The target is the CRISPR-associated protein Cas2 from Gammaproteobacteria.

Target sequence: MNNLFISYDLNSPGQDYTKTHEAIKSLGDWAKVQKSLWYLKSQYSELQVKNTLWAAMDRNDSLIVVNATTNCAAWEGLAHPDVSQFIIDEWSK

Starting binder sequence: SGSIKLKEYSASVLIEFARVLLGIRNYEKRKEEIAKYLRQIANASSDEEALKAIKELAEVVKQ

Modelled complex:
């Protein structure tokens, strides 16, 4: 079982977040920690959870799923693509 | 999109890192400062060292 933390930033005007919230709840045992921060205990990995949630989100949004059990993170939609590449490069050394 | 294997930080440090990353919107303007702190986080040898760099990055991205 994975201890996951889901952090997101929803940037689409008038967006209904019901789909994102229902997707999180469907993936395991959950707690809403803050407005846009959830805890999720799940059999699924941070990558699988990220993919499921991203499918329910808008491309203007941003999402990071942290796996505190395996010390991994997966993300989508960081505001600047160079930040994503920099992180990948620095942590792969 | 991306994914990485992080160093073994505590859950609270991992969460703070994730939240700061979501907040980086001024990279073009503050590129050198942001890159400096991201390198410090990547190379940190303890939770305390990582968290210090994360907090400094948080201040940079608020501007």
């Amino acid at each position: 079982m994975n201890n996951l933390f889901i952090s997101y930033d929803l940037n689409s005007p008038g967006q209904d977040y019901t789909k994102t919230h229902e997707a999180i709840k469907s993936l395991g045992d959950w707690a809403k920690v803050q407005k846009s921060l959830w805890y999720l205990k799940s059999q699924y990995s941070e990558l699988q959870v990220k993919n499921t949630l991203w499918a329910a989100m808008d491309r203007n949004d941003s999402l990071i799923v942290v796996n505190a059990t395996t010390n991994c993170a997966a993300w989508e939609g960081l505001a600047h693509p160079d930040v994503s590449q920099f992180i990948i490069d620095e942590w792969s050394k | 999109s991306g994914s990485i294997k992080l160093k073994e930080y505590s859950a609270s440090v991992l969460i703070e890192f994730a939240r700061v990353l979501l907040g980086i919107r001024n990279y073009e303007k503050r590129k050198e400062e942001i890159a400096k702190y991201l390198r410090q986080i990547a190379n940190a040898s303890s939770d305390e060292e990582a968290l210090k760099a994360i907090k400094e990055l948080a201040e940079v991205v608020k501007q």

All structures and outcomes here were computed, with each effect judged by comparing predicted interfaces rather than by measurement.

## Step 1: G2A, L38I, I41V

With G2A, L38I and I41V, predicted affinity fell sharply below that of the starting binder. Originally, the binder's Gly2 made a backbone hydrogen bond with the target's Trp75, while Leu38 and Ile41 lay against the target's Phe86 and Trp91, respectively. The variant could not be placed reliably, so the responsible substitution remained unknown.

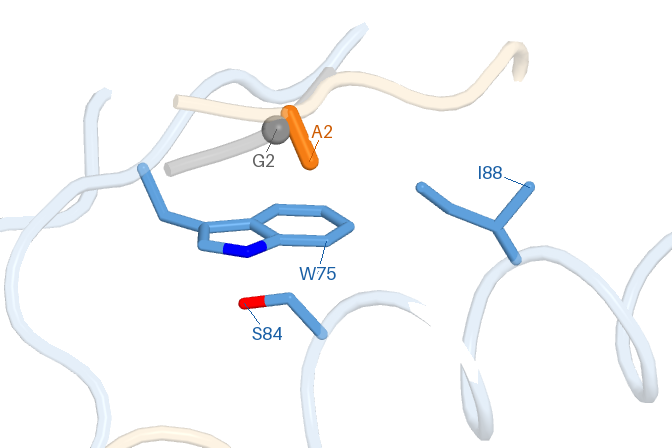
G2A near Trp75, Ser84 and Ile88, with the old side chain gray, the new one orange and target residues blue. In every panel, a dashed line is a polar contact in that particular model; the text counts only contacts that most of the models share.

## Step 2: I4G, L21I, L38M, I41D

I4G, L21I, L38M and I41D together ranked far worse than the start. No dependable complex emerged. The binder's Ile4 had nestled among the target's Trp75, Ile87, Ile88 and Trp91. Glycine removed that side chain, and Asp41 put a charge where a hydrocarbon had met Trp91; either could have weakened hydrophobic packing.

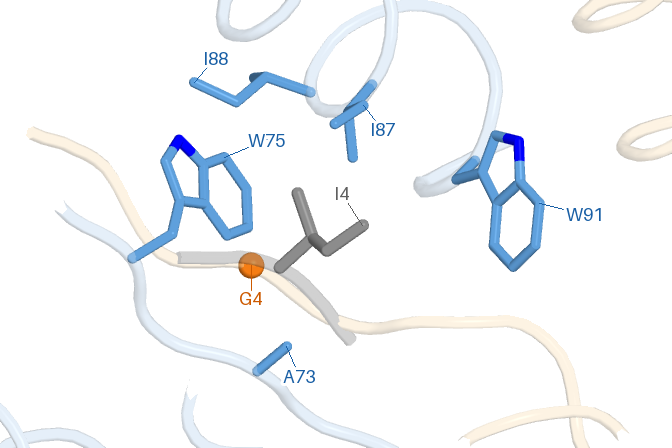
I4G with target Ala73, Trp75, Ile87, Ile88 and Trp91.

## Step 3: G2S, I24M, Y27F, L38F

Combining G2S, I24M, Y27F and L38F was predicted to impair binding severely. The binder's Ile24 and Tyr27 had both touched the target's Val83, with Tyr27 also covering His80 and Asp82. The new binding arrangement was too uncertain to explain the loss.

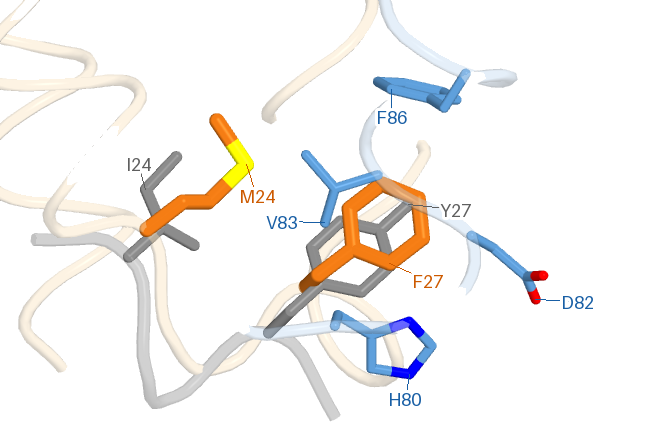
Y27F and I24M with target His80, Asp82, Val83 and Phe86.

## Step 4: E8D

On its own, E8D ranked worse than the start. The binder's Glu8 had rested against the target's Asn71, and the shorter aspartate hydrogen-bonded to it instead. Elsewhere, binder Arg19 gained a hydrogen bond to target Ser7, while binder Arg39 lost contact with target Glu90. Added hydrogen bonds thus did not guarantee a better prediction.

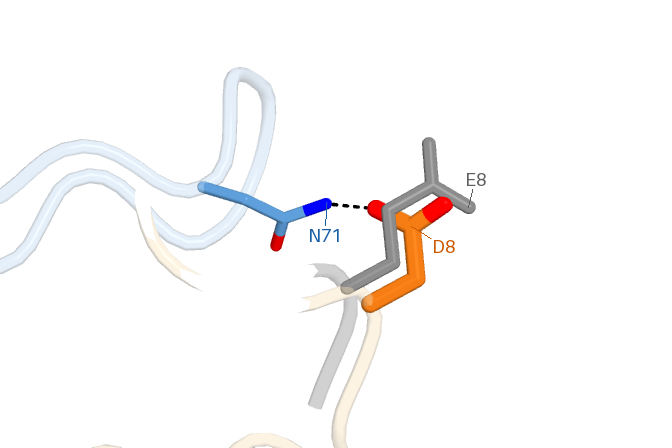
E8D beside target Asn71.

## Step 5: K7N, L21M, L22Y, Y27R

The set K7N, L21M, L22Y and Y27R was expected to hurt binding badly, leaving the start as the best design so far. The binder's Leu21 and Leu22 had both met the target's Ile64, with Leu22 also fitting against Ser7, Tyr8, Ser62 and Leu63. Tyrosine may have been too bulky there, but no trustworthy structure supported that inference.

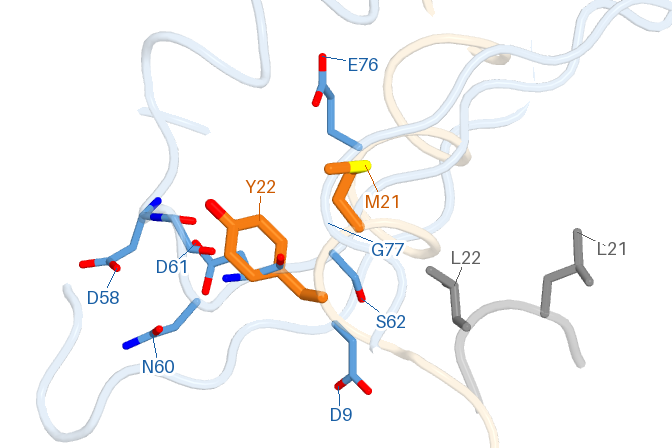
L22Y and L21M, laid onto the earlier design's pose, near target Asp9, Asp61 and Ser62.

## Step 6: G2W, E8D, A35R

Predicted affinity rose greatly with G2W, E8D and A35R, and all three were carried forward. The binder's Trp2 kept the backbone bond to the target's Trp75 and added packing against Trp75, Ser84, Gln85 and Ile88. Binder Ser1 left target Glu76 and Ser84 to hydrogen-bond with Lys50. Asp8 bonded to the target's Asn71, and Arg35, like alanine before it, touched the target's Phe86.

The large indole ring covering a partly hydrophobic patch was the likeliest explanation, especially as E8D alone had ranked worse. However, G2W was not separated from A35R.

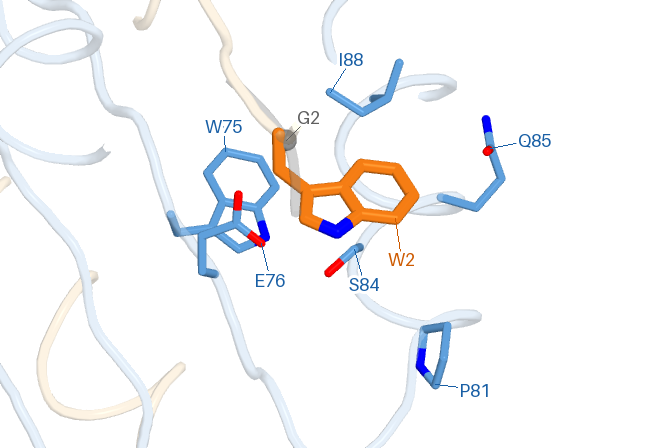
G2W with target Trp75, Ser84, Gln85 and Ile88.

## Step 7: L14E, R25V, Y27K, L38F

L14E, R25V, Y27K and L38F were predicted to be strongly deleterious. The complex could not be modelled with confidence. Binder Leu14 had contacted the target's nonpolar Val66 and Ala68, probably poor neighbors for glutamate. Valine at binder position 25 also could not reproduce arginine's salt bridge with the target's Asp9.

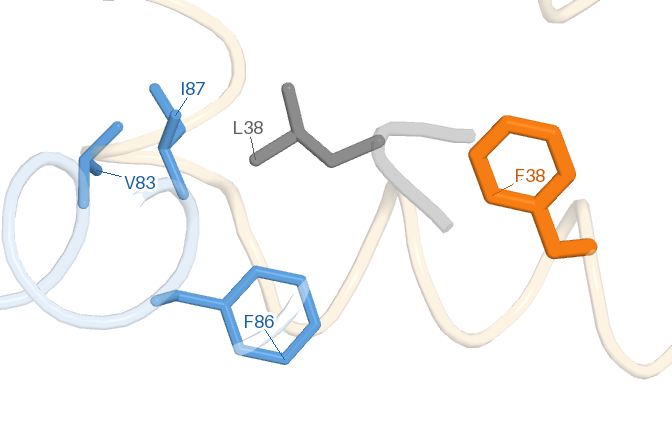
L38F, laid onto the earlier design's pose, near target Val83, Phe86 and Ile87.

## Step 8: K7Y, E28A, I41E, A42L

The variant carrying K7Y, E28A, I41E and A42L ranked far below the best design so far. Binder positions 7 and 28 only grazed the target, before and after. The larger Leu42 reached the target's Ile87 and Glu90 as well as Trp91, but binder positions 41 and 17 both lost contact with Trp91. Disturbed packing around that ring plausibly outweighed the added contacts.

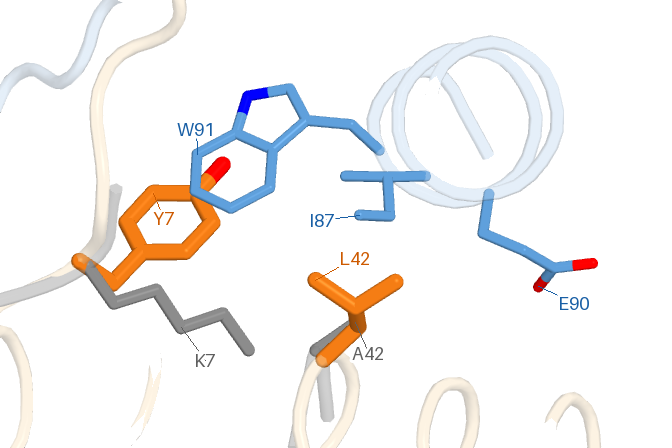
A42L and K7Y with target Ile87, Glu90 and Trp91.

## Step 9: W2G, R19K, R35A, L38F

After W2G, R19K, R35A and L38F, predicted affinity dropped steeply. No credible pose was found. Two substitutions reversed changes from step 6, including the tryptophan that had covered the target's Trp75 and Ile88, but the other two could also have contributed.

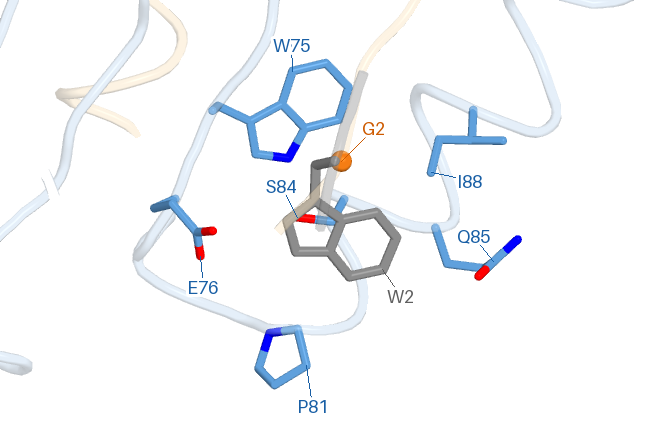
W2G with target Trp75, Ser84, Gln85 and Ile88.

## Step 10: W2G, D8G, S12A, R35A

W2G, D8G, S12A and R35A were also expected to hurt binding greatly. The binder's Gly2 retained the backbone bond to the target's Trp75 but lost all the indole packing, and Ser1 returned to its original partners. Binder Gly8 bonded to target Asn71 through its backbone, Ala35 still touched target Phe86, and position 12 made no lasting contact. This supported a role for Trp2 without isolating it.

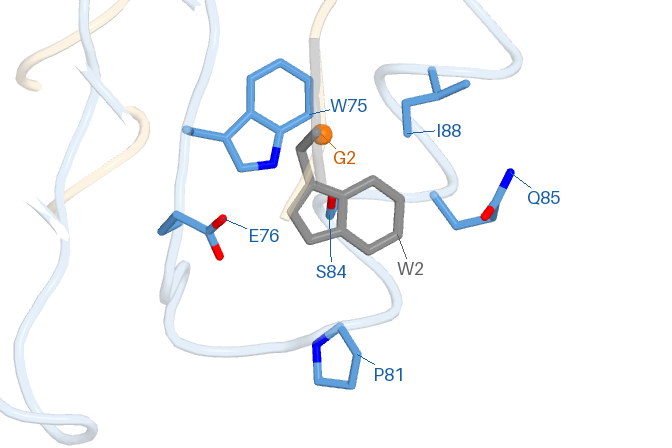
W2G near target Trp75, Glu76, Ser84 and Ile88.

## Step 11: S1Y, L6Y, R35Y, I41S

Introducing S1Y, L6Y, R35Y and I41S was predicted to impair binding heavily. The binder's Leu6 and Ile41 had both leaned on the target's Trp91. Enlarging one and making the other small and polar may have spoiled that fit, though the variant's placement was unreliable.

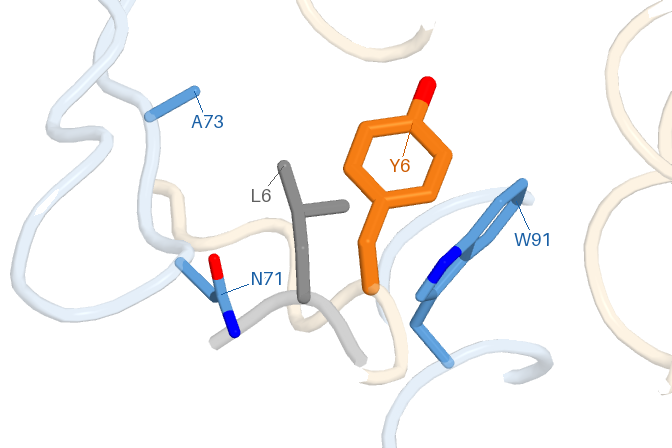
L6Y with target Asn71, Ala73 and Trp91.

## Step 12: S3H

S3H alone was predicted to be beneficial and joined the best design so far. The binder's Ser3 had touched only the target's Ala74. Histidine kept that contact, extended to Glu46, Leu47 and Cys72, and hydrogen-bonded to Glu46. Its ring offers both a flat packing surface and a hydrogen-bond donor, which apparently suited this mixed acidic and nonpolar patch.

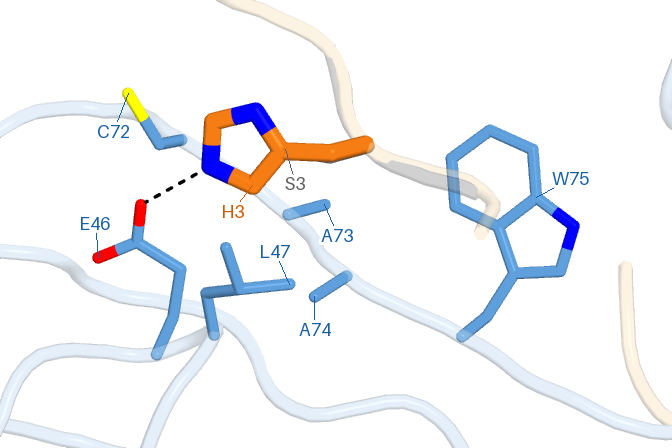
S3H with target Glu46, Leu47, Cys72 and Ala74.

## Step 13: L6M

L6M was predicted to be neutral and was not kept at this step. The binder's Met6 preserved the backbone bond and packing with the target's Asn71, but touched Ala73 instead of Trp91. The flexible, similarly sized side chain seemed to exchange one nonpolar contact for another.

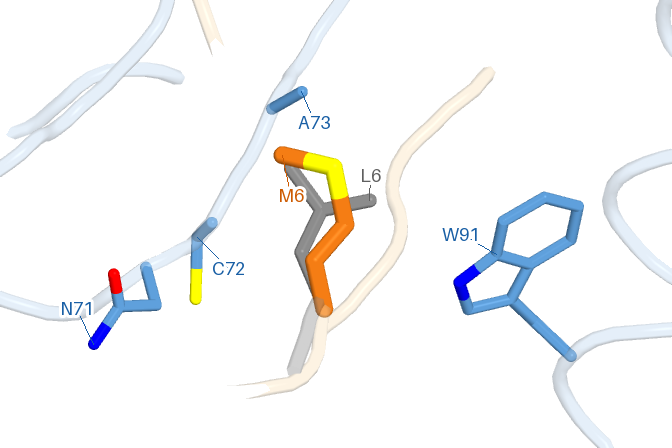
L6M with target Asn71, Cys72, Ala73 and Trp91.

## Step 14: S1E, R25K, R35E, L38F

With S1E, R25K, R35E and L38F, the binder ranked much worse. Its Glu1 formed a salt bridge with the target's Lys50, and its Lys25 kept the bridge to Asp9 but lost the backbone bond to His80. Binder Glu35 still touched target Phe86, while Phe38 added target Val83 to its neighbors. These mostly reasonable contacts did not explain so large a loss. Every variant containing L38F had fared badly, though always with other substitutions present.

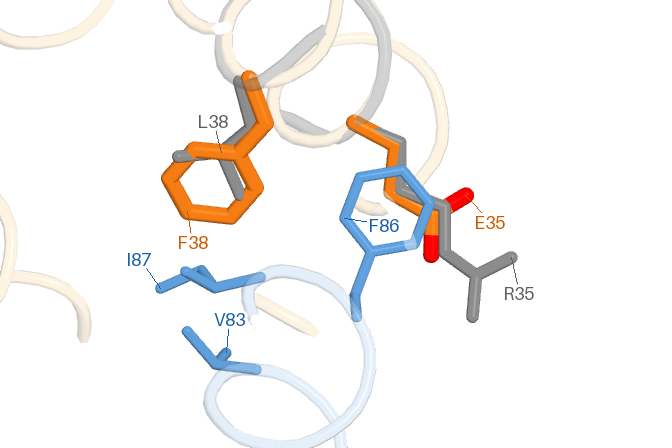
L38F and R35E with target Val83, Phe86 and Ile87.

## Step 15: K7Q, F17Y, R39Y

Predicted affinity fell a long way with K7Q, F17Y and R39Y. Binder Gln7 and Tyr17 kept their predecessors' contacts with target Asn71 and Trp91, respectively. Binder Tyr39 still lay against the target's Phe86 and Glu90 but, being uncharged, lost the salt bridge that Arg39 had by then formed with Glu90. That may have mattered, as may the lost contact between binder Ile4 and target Ile87.

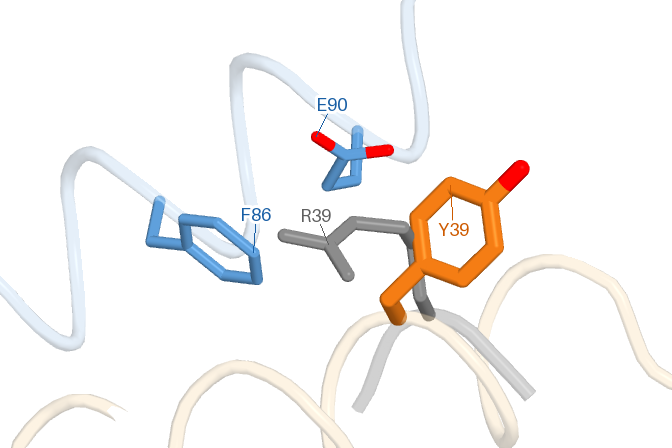
R39Y with target Phe86 and Glu90.

## Step 16: L6M, Y9F, R19N, G23S

L6M, Y9F, R19N and G23S were predicted to improve binding, and all were kept. The binder's Met6 packed against the target's Asn71, Cys72 and Ala73, giving up Trp91, while Phe9 retained the backbone bond to Asn71. Binder Asn19 hydrogen-bonded to target Ser7, whereas arginine had reached Gln34. Ser23, like glycine, made no persistent contact. Since L6M alone had been neutral, the gain probably involved the other substitutions.

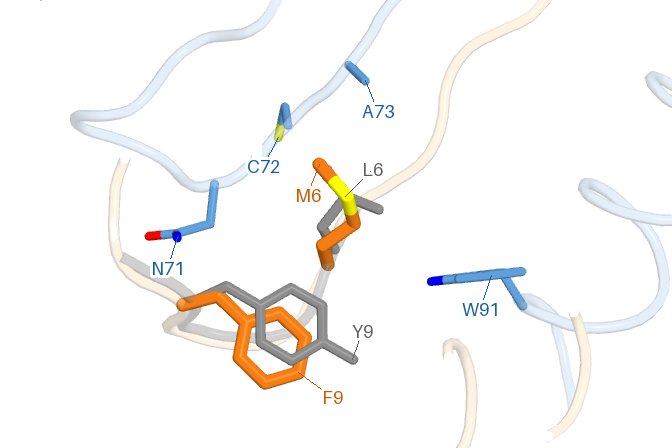
L6M and Y9F with target Asn71, Cys72, Ala73 and Trp91.

## The resulting design

Step 16 gave the best design overall, which ranked far better than the start and had a confidently predicted interface. It carried G2W, S3H, L6M, E8D, Y9F, R19N, G23S and A35R.

Final binder sequence: SWHIKMKDFSASVLIEFANVLLSIRNYEKRKEEIRKYLRQIANASSDEEALKAIKELAEVVKQ

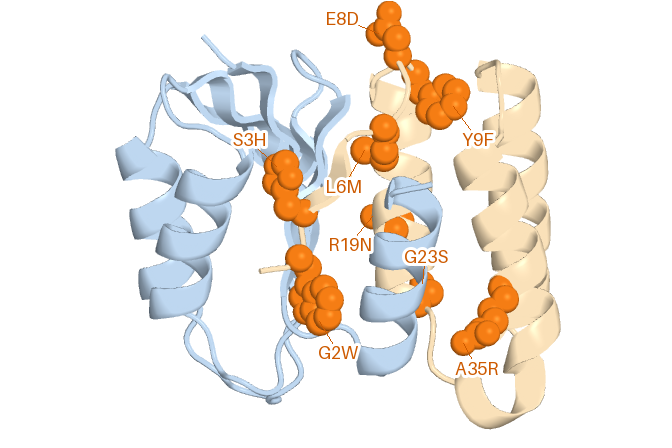
The whole final complex, with the target pale blue, the binder pale orange and side chains that differ from the start as orange spheres.

The predictions favored a binder whose N-terminal segment paired, backbone to backbone, with the target's Asn71, Ala73 and Trp75. Along that segment, they favored a large aromatic at position 2, isoleucine at 4, and leucine or methionine at 6. Histidine at 3, facing the target's Glu46, was the only substitution predicted to help on its own.

The binder's helices supplied mostly hydrophobic packing: Leu14 against the target's Val66 and Ala68, Leu21 and Leu22 against Ile64, Leu38 against Phe86 and Ile87, and Phe17, Ile41 and Ala42 around Trp91. Polar side chains complemented it, with binder Arg25 near target Asp9 and binder Arg39 near target Glu90.

The predictions argued against removing the side chains at binder positions 2 and 4, placing charged or polar residues at 14 or 41, enlarging Leu22 or Leu38 to aromatics, and replacing Tyr27, Arg25 or Arg39. These cautions remain tentative because each came from variants with several substitutions.